Designing a nanobody against a YbjN domain-containing protein

An arginine on one strand of the target, a YbjN domain-containing protein from Desulfovibrionaceae, gave this site its character. Its side chain offered both a charged tip for salt bridges and a long stem for nonpolar packing.

Target sequence: MTIEQIFQLLQAEGYLPRLDDDGDIVFKAQGRHVFASAQEDDPDFMRFFLDLYIDAGETSKAALLQAANHAQRKLKCVKSMLLRSDEDGFLIRLSVELFTDMATLSRCATRCIDILCTATHSVQKSITNDEQD

Starting nanobody (VHH) sequence: QVQLVESGGGSVQPGGSLRLSCVVSGYTGSDFIFGWFRQVPGKGLEWVSGIDSNTGTTYYADSVKGRFTISQDNAKNTVYLQMNSLKPEDTAMYYCAADDFDDTDEDSTNYWGKGTQVTVSS

This is the structural model for those sequences.
Amino acid sequence: MTIEQIFQLLQAEGYLPRLDDDGDIVFKAQGRHVFASAQEDDPDFMRFFLDLYIDAGETSKAALLQAANHAQRKLKCVKSMLLRSDEDGFLIRLSVELFTDMATLSRCATRCIDILCTATHSVQKSITNDEQD
Amino acid sequence: QVQLVESGGGSVQPGGSLRLSCVVSGYTGSDFIFGWFRQVPGKGLEWVSGIDSNTGTTYYADSVKGRFTISQDNAKNTVYLQMNSLKPEDTAMYYCAADDFDDTDEDSTNYWGKGTQVTVSS
């Protein structure tokens, strides 16, 4: 499936997407900017994702990774990746990655987006509650 | 609060034309994406066309491509749908929708008008 097909699917589901400067789809769901992408060399693959920037003062690396692991254990199809860790903070990507076709995606896209947003809330809540102790 | 009011619906013979308007009021943001959707009774909601207010980029469903044209007039806060070569299959209630892209409130959702009826019949 192509980026254009995914874009049209999101419109058909009632979202109002746009293309960002990198050619990825971005749209708003539950007050969050969610991204969608496809791969030209793997037409069965797509993902929904978002990135969280978390200041080093808000959490430790261990607590962040524990919160992300908890979200993955609780929710279907969630993947987390710590993309950057430095003195200023953390960049973590949360994603729902799928091998799928347009028919299946049209039936499940809204649920996948809801799972991603729920995972994001779960991570943010876990680190603000300071449960690393 | 943002409100959308559609107008310009009516009855027309096949092959005719109509122009729908969607007036946006109660402005709370500056970065909107607009869409037209339609619904036939007993059927699901169908996306028709969209426009990105910042870039001017337009999108069309395959079923209306070449016949319908979406446009905007930012000075009037209005989005238009020009519908040409109308077919009986275009009969539906037409809704305008808007997303305030900069509104990241957790409860943020799309804004919807109440709809305007388009009827294409001989």

All structures and outcomes described here were predicted by computation, and none was measured experimentally. Numbering runs sequentially along each chain and follows no antibody scheme.

In the starting model this arginine, target Arg18, formed salt bridges with binder Asp31 and Asp52 and lay against binder Ile33 and Phe101. Nearby, target Leu16 offered a hydrophobic surface, and target Lys28 met CDR3, the binder's third antigen-binding loop. A script chose the substitutions, and each variant was built from the running best and compared with it.

1. The substitution p.Thr104Asp replaced a CDR3 threonine that grazed target Gly31 and His33. Following this change, predicted binding was enhanced, and the variant became the running best. Asp104 had no stable partner on the target. Binder Phe101 lost its packing against target Phe27 and its backbone hydrogen bond to His33, and binder Asp103 lost its backbone hydrogen bond to target Lys28. These contacts did not explain the gain.

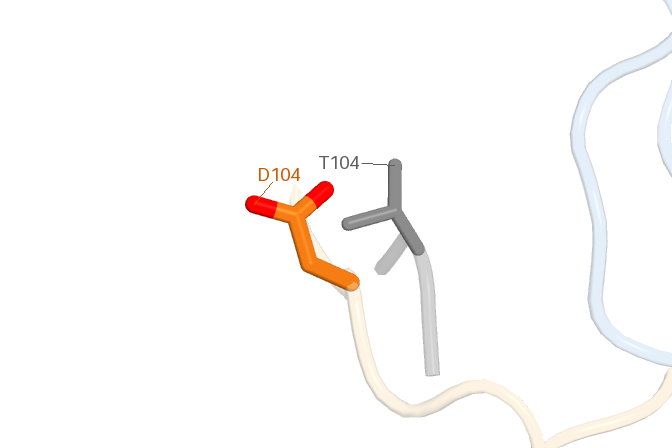
Close-up of p.Thr104Asp with the old binder laid onto the new pose, the old side chain gray and the new one orange; target residues, blue elsewhere, are too distant to be drawn. Each close-up shows one of several predicted models, with close polar atoms joined by dashes; the discussion ignores those that don't recur across predictions.

2. In CDR1, p.Ile33Val shortened a side chain that rested on target Leu16 and Arg18. In comparison to the running best, this binder showed a gain in predicted affinity, and the substitution was carried forward. Val33 kept the same partners with one carbon fewer, so it may have fitted a tight space more comfortably.

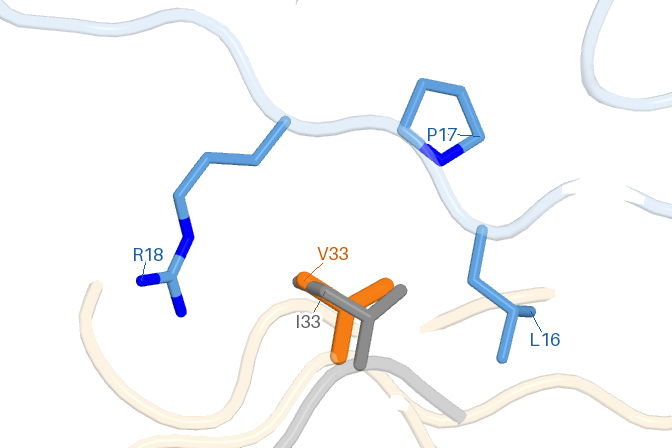
Close-up of p.Ile33Val with target Leu16, Pro17 and Arg18.

3. In CDR2, p.Asn54Tyr replaced an asparagine in marginal contact with target Arg18. With tyrosine introduced, computed affinity held about steady, and the running best stayed as it was. The ring also only brushed Arg18, suggesting that extra bulk here found little to grip.

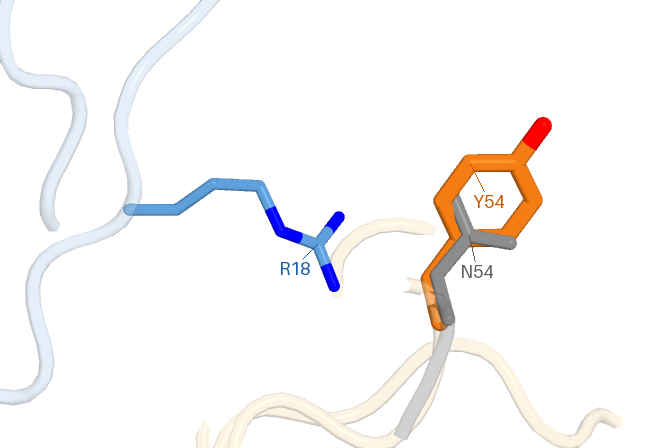
Close-up of p.Asn54Tyr with target Arg18.

4. The substitution p.Val33Tyr put an aromatic ring where valine lay against target Leu16 and Arg18. The prediction was that it greatly weakened binding, and valine was retained. The variant could not be placed on the target with confidence, so its contacts were uncertain. Tyrosine was plausibly too large for the space.

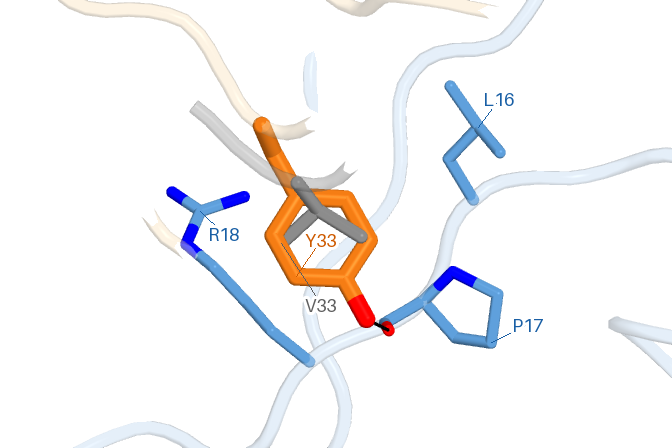
Close-up of p.Val33Tyr with target Leu16, Pro17 and Arg18.

5. In CDR1, p.Phe32Ile replaced a phenylalanine that only just reached target Arg18. Following the substitution, modelled binding was reduced, and the variant was set aside. Ile32 made no lasting contact with the target. So faint a lost contact explained little, and the β-branched side chain may instead have disturbed the shape of the loop.

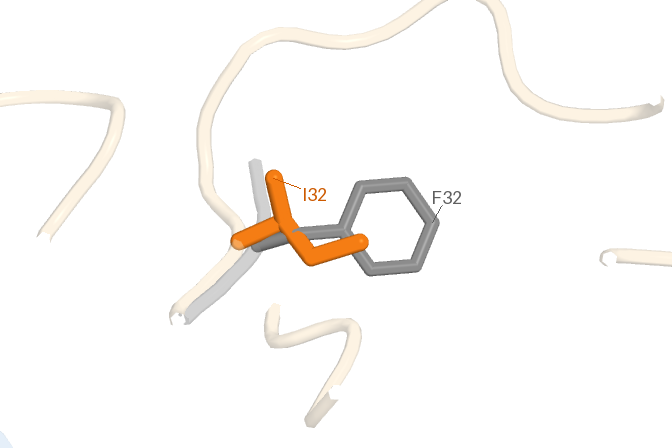
Close-up of p.Phe32Ile, with no target residue near enough to be drawn.

6. This variant combined p.Val33Phe with p.Phe101Gln in CDR3. Val33 had packed against target Leu16 and Arg18, and Phe101 against target Arg18 and Val26. Compared with the running best, the variant showed a large loss of predicted affinity and was dropped. Phe33 kept valine's partners, while Gln101 lay along Arg18 and hydrogen-bonded to it but lost Val26. Target Arg18 gave up its salt bridges to binder Asp31 and Asp52, pairing with binder Asp99 and touching Tyr59 instead, and binder Ala97 met target Leu16. Crowding at position 33 and removal of the ring at 101 could both have contributed to this rearrangement.

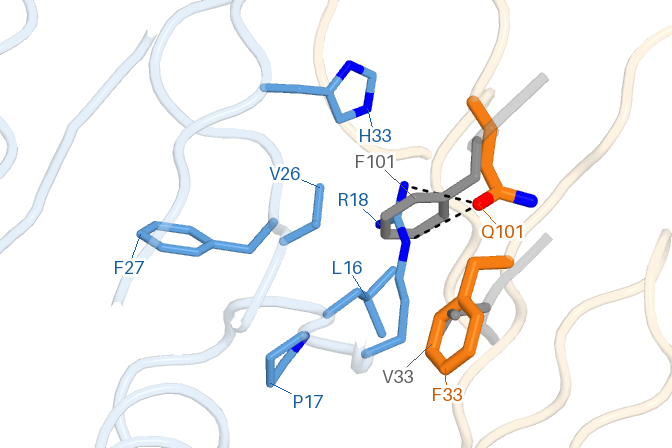
Close-up of p.Val33Phe and p.Phe101Gln with target Leu16, Pro17, Arg18, Val26, Phe27 and His33.

7. In CDR3, p.Asp107Glu and p.Asn110Arg came together. Asp107 had skimmed target Gly31, and Asn110 had leaned on target Lys28. With both introduced, predicted affinity rose sharply, and the variant became the running best. Glu107 had no persistent target contact, whereas Arg110 hydrogen-bonded to the backbone of target Gly14 and packed against Leu16. Binder Phe101 gained packing against target Lys28 and recovered its backbone hydrogen bond to His33, while binder Asp99 lost its salt bridge to Lys28. Arginine's long stem and hydrogen-bonding tip seemed suited to a leucine beside an accessible backbone, although neither substitution was tested alone.

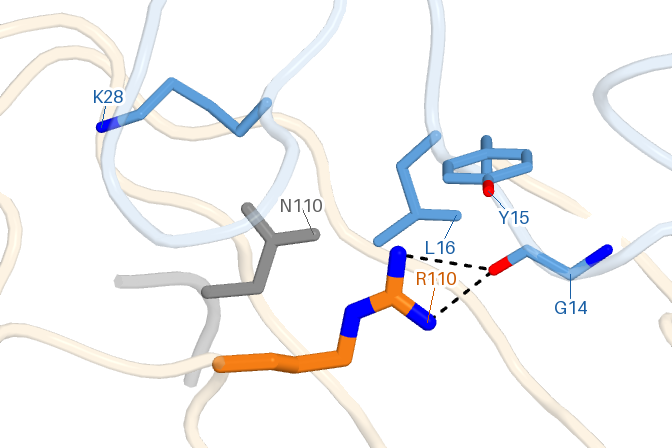
Close-up of p.Asn110Arg with target Gly14, Tyr15, Leu16 and Lys28.

8. The substitution p.Asp99Ser shortened a CDR3 residue lying against target Leu16 and Lys28. It was expected to weaken binding and was not kept. Ser99 touched Leu16 but no longer Lys28, while binder Thr109 and Arg110 gained packing against target Ala29 and Gly14, respectively. Aspartate's reach and negative charge probably suited the neighboring lysine even without a salt bridge.

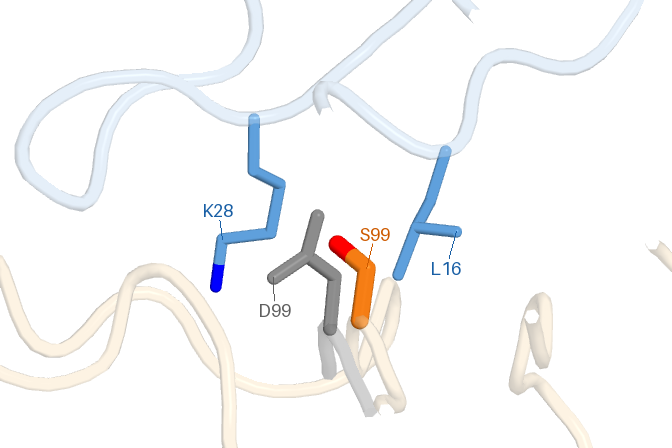
Close-up of p.Asp99Ser with target Leu16 and Lys28.

9. The reversion p.Asp104Thr replaced an aspartate that by now lightly touched target Gly31 and His33. Following it, predicted binding was essentially unaltered, and Asp104 stayed. Threonine made the same faint contacts, and binder Phe101 gained packing against target His33. The earlier advantage of aspartate may therefore have depended on the surrounding sequence.

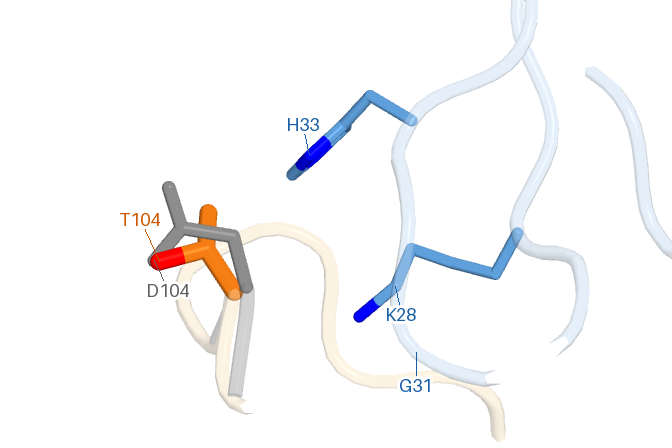
Close-up of p.Asp104Thr with target Lys28, Gly31 and His33.

10. Made alone, p.Phe101Gln replaced a residue that nestled among target Arg18, Val26, Phe27 and Lys28 and formed a backbone hydrogen bond to His33. Relative to the running best, the variant showed a loss of computed affinity and was discarded. Gln101 retained only the packing against Arg18, suggesting that this patch needed a broad nonpolar ring. The loss was milder than in variant 6, hinting that Phe33 had added to the cost there, though the backgrounds differed.

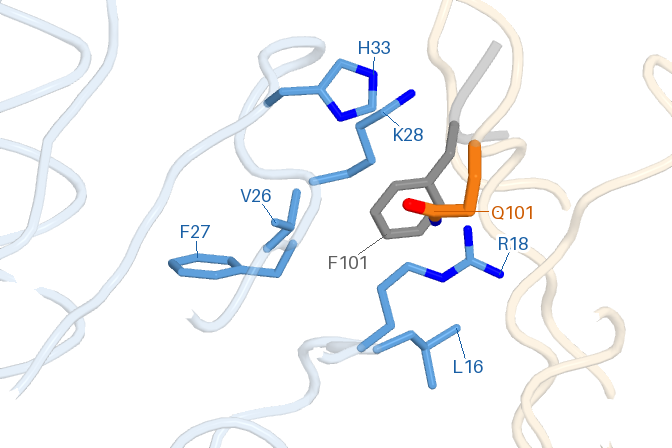
Close-up of p.Phe101Gln with target Leu16, Arg18, Val26, Phe27, Lys28 and His33.

11. The pair p.Asp99Met and p.Asp100Gln neutralized adjacent CDR3 residues. Asp99 had rested on target Leu16 and Lys28, and Asp100 had made a backbone hydrogen bond to that lysine. With the pair introduced, modelled affinity fell steeply, and both aspartates were retained. The new residues preserved those contacts, while binder Asp103 gained a salt bridge to target Lys28 and binder Glu106 lost its bridge to target Arg32. Removing negative charge beside a basic surface was a plausible cause, but the cost could not be divided between the substitutions.

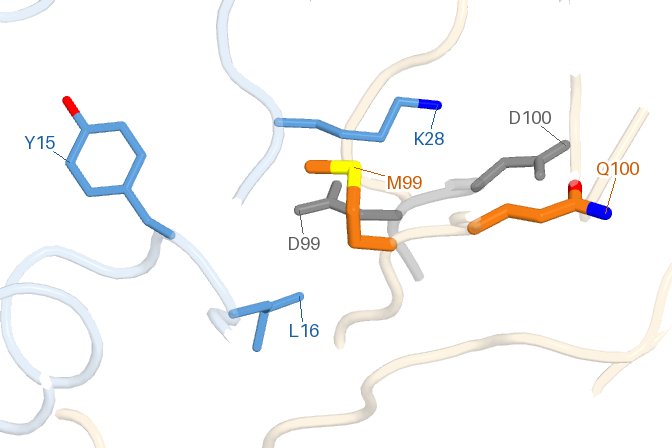
Close-up of p.Asp99Met and p.Asp100Gln with target Tyr15, Leu16 and Lys28.

12. This variant joined p.Phe32Leu in CDR1 to p.Ser108Val in CDR3. Phe32 had grazed target Arg18, and Ser108 had lightly touched target Gln30 and Gly31. The prediction was that the pair left binding about unchanged, and neither was adopted. Leu32 brushed Arg18, Val108 brushed Gly31, and binder Val33 lost its packing against Arg18. Unlike isoleucine, leucine has no β-branch, which may have made it easier to accommodate at position 32.

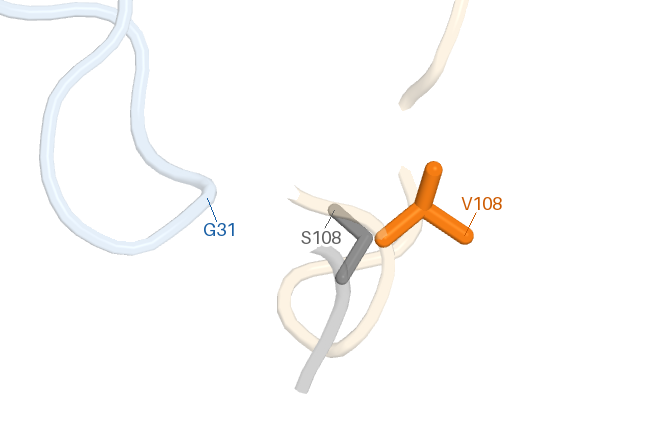
Close-up of p.Ser108Val with target Gly31.

13. In CDR1, p.Phe34Tyr added a hydroxyl to a ring in glancing contact with target Leu16. Following the addition, computed binding was much the same, and the running best stood. Tyr34 was equally peripheral, and its hydroxyl apparently found no partner on the target.

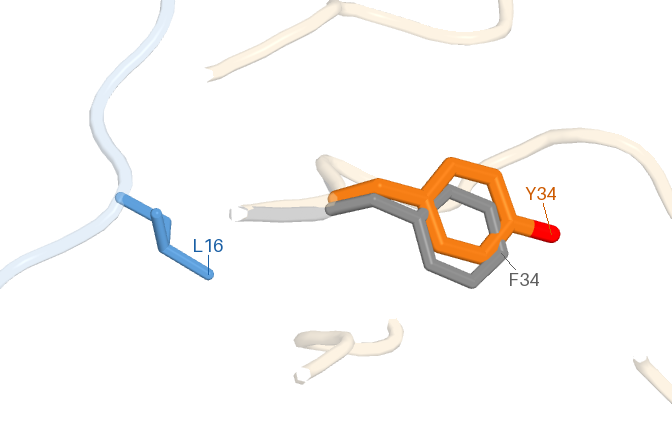
Close-up of p.Phe34Tyr with target Leu16.

14. In CDR3, p.Glu106Pro replaced a glutamate that lay against target Arg32 and formed a salt bridge with it. In comparison to the running best, the variant showed no appreciable change in predicted affinity and was not taken forward. Pro106 merely skimmed target Gln30, Gly31 and Arg32. Either the salt bridge was worth little, as is common in exposed positions, or proline's rigidity offset its loss.

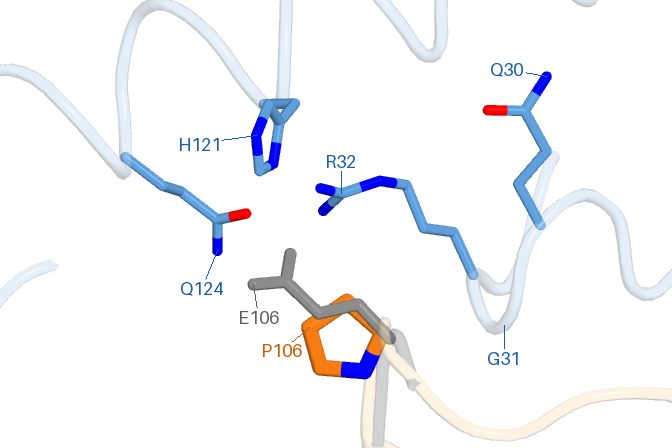
Close-up of p.Glu106Pro with target Gln30, Gly31, Arg32, His121 and Gln124.

15. The substitutions p.Phe32Tyr and p.Asn54Val changed residues at the fringe of target Arg18. With both introduced, predicted affinity held roughly level, and neither was kept. Tyr32 had no stable target contact, and Val54 remained marginal. This supported the idea that side-chain shape at position 32 mattered more than touching Arg18.

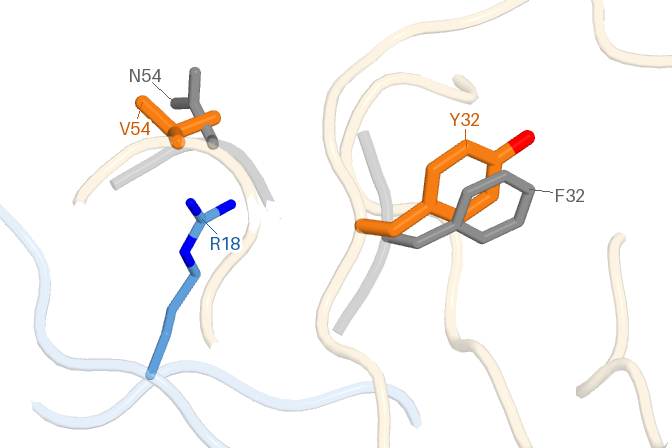
Close-up of p.Phe32Tyr and p.Asn54Val with target Arg18.

16. Here p.Tyr59Thr in CDR2 accompanied p.Asp99Ser. Tyr59 had covered Phe7 and Gln11 on a target helix, and Asp99 had met target Leu16 and Lys28. The pair was predicted to weaken binding and was set aside. Thr59 hydrogen-bonded to Gln11 but lost the ring's packing, and Ser99 again lost Lys28. Binder Arg110 shifted its packing from target Leu16 to Gly14 and Tyr15, and binder Phe101 gained packing against target His33. Because p.Asp99Ser had been unfavorable alone, any separate cost of Thr59 remained unclear.

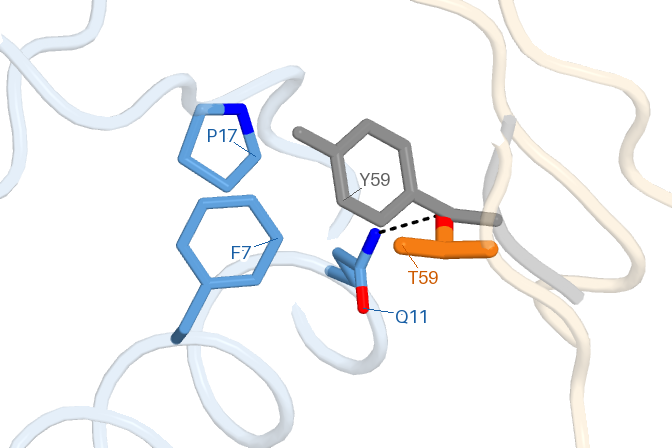
Close-up of p.Tyr59Thr with target Phe7, Gln11 and Pro17.

17. In CDR3, p.Asp103Ser removed the charge from a residue with a backbone hydrogen bond to target Lys28. Following this substitution, modelled binding was practically unaltered, and aspartate stayed. Ser103 kept the bond, which presumably depended little on the side chain.

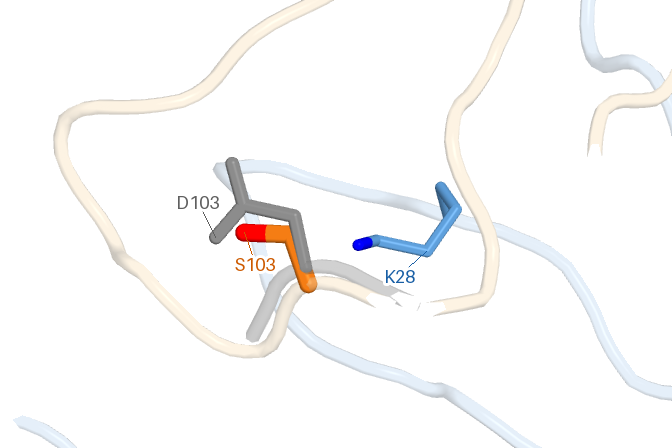
Close-up of p.Asp103Ser with target Lys28.

18. The substitution p.Asp103Glu lengthened the same partner of target Lys28 while keeping its charge. Against the running best, this binder showed about the same predicted affinity and did not replace it. Glu103 also preserved the backbone hydrogen bond, suggesting that neither modest length changes nor charge mattered much here.

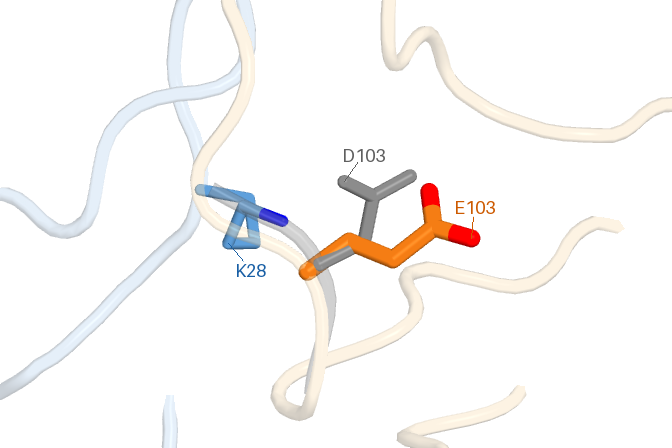
Close-up of p.Asp103Glu with target Lys28.

The overall best design was variant 7, which carried p.Ile33Val, p.Thr104Asp, p.Asp107Glu and p.Asn110Arg. Its interface was modelled with confidence, and its predicted binding was far better than that of the starting nanobody.

Final sequence: QVQLVESGGGSVQPGGSLRLSCVVSGYTGSDFVFGWFRQVPGKGLEWVSGIDSNTGTTYYADSVKGRFTISQDNAKNTVYLQMNSLKPEDTAMYYCAADDFDDDDEESTRYWGKGTQVTVSS

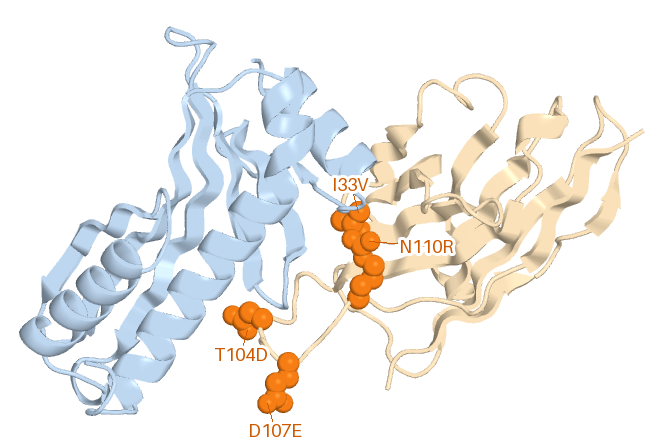
The whole final complex, with the target pale blue, the binder pale orange and the side chains that differ from the start as orange spheres.

The predictions favored a binder that fitted closely around target Leu16, Arg18 and Lys28. They preferred a small hydrophobic valine at binder position 33, an aromatic phenylalanine at 101 and aspartate at 99, perhaps helped by another at 100. Arginine at 110, reaching target Gly14 and Leu16, was favored in combination with binder Glu107. The final interface also included binder Asp31 and Asp52 pairing with target Arg18, framework Phe37 against target Gly14 and Leu16, and binder Trp47 and Tyr59 against the target helix, although no variant isolated their contributions.

The predictions argued against large rings at binder position 33, isoleucine at 32, glutamine at 101 and neutralizing the acidic stretch at 99 and 100. The replacements tried at binder positions 34, 54, 103, 106 and 108 were tolerated but brought no predicted gain.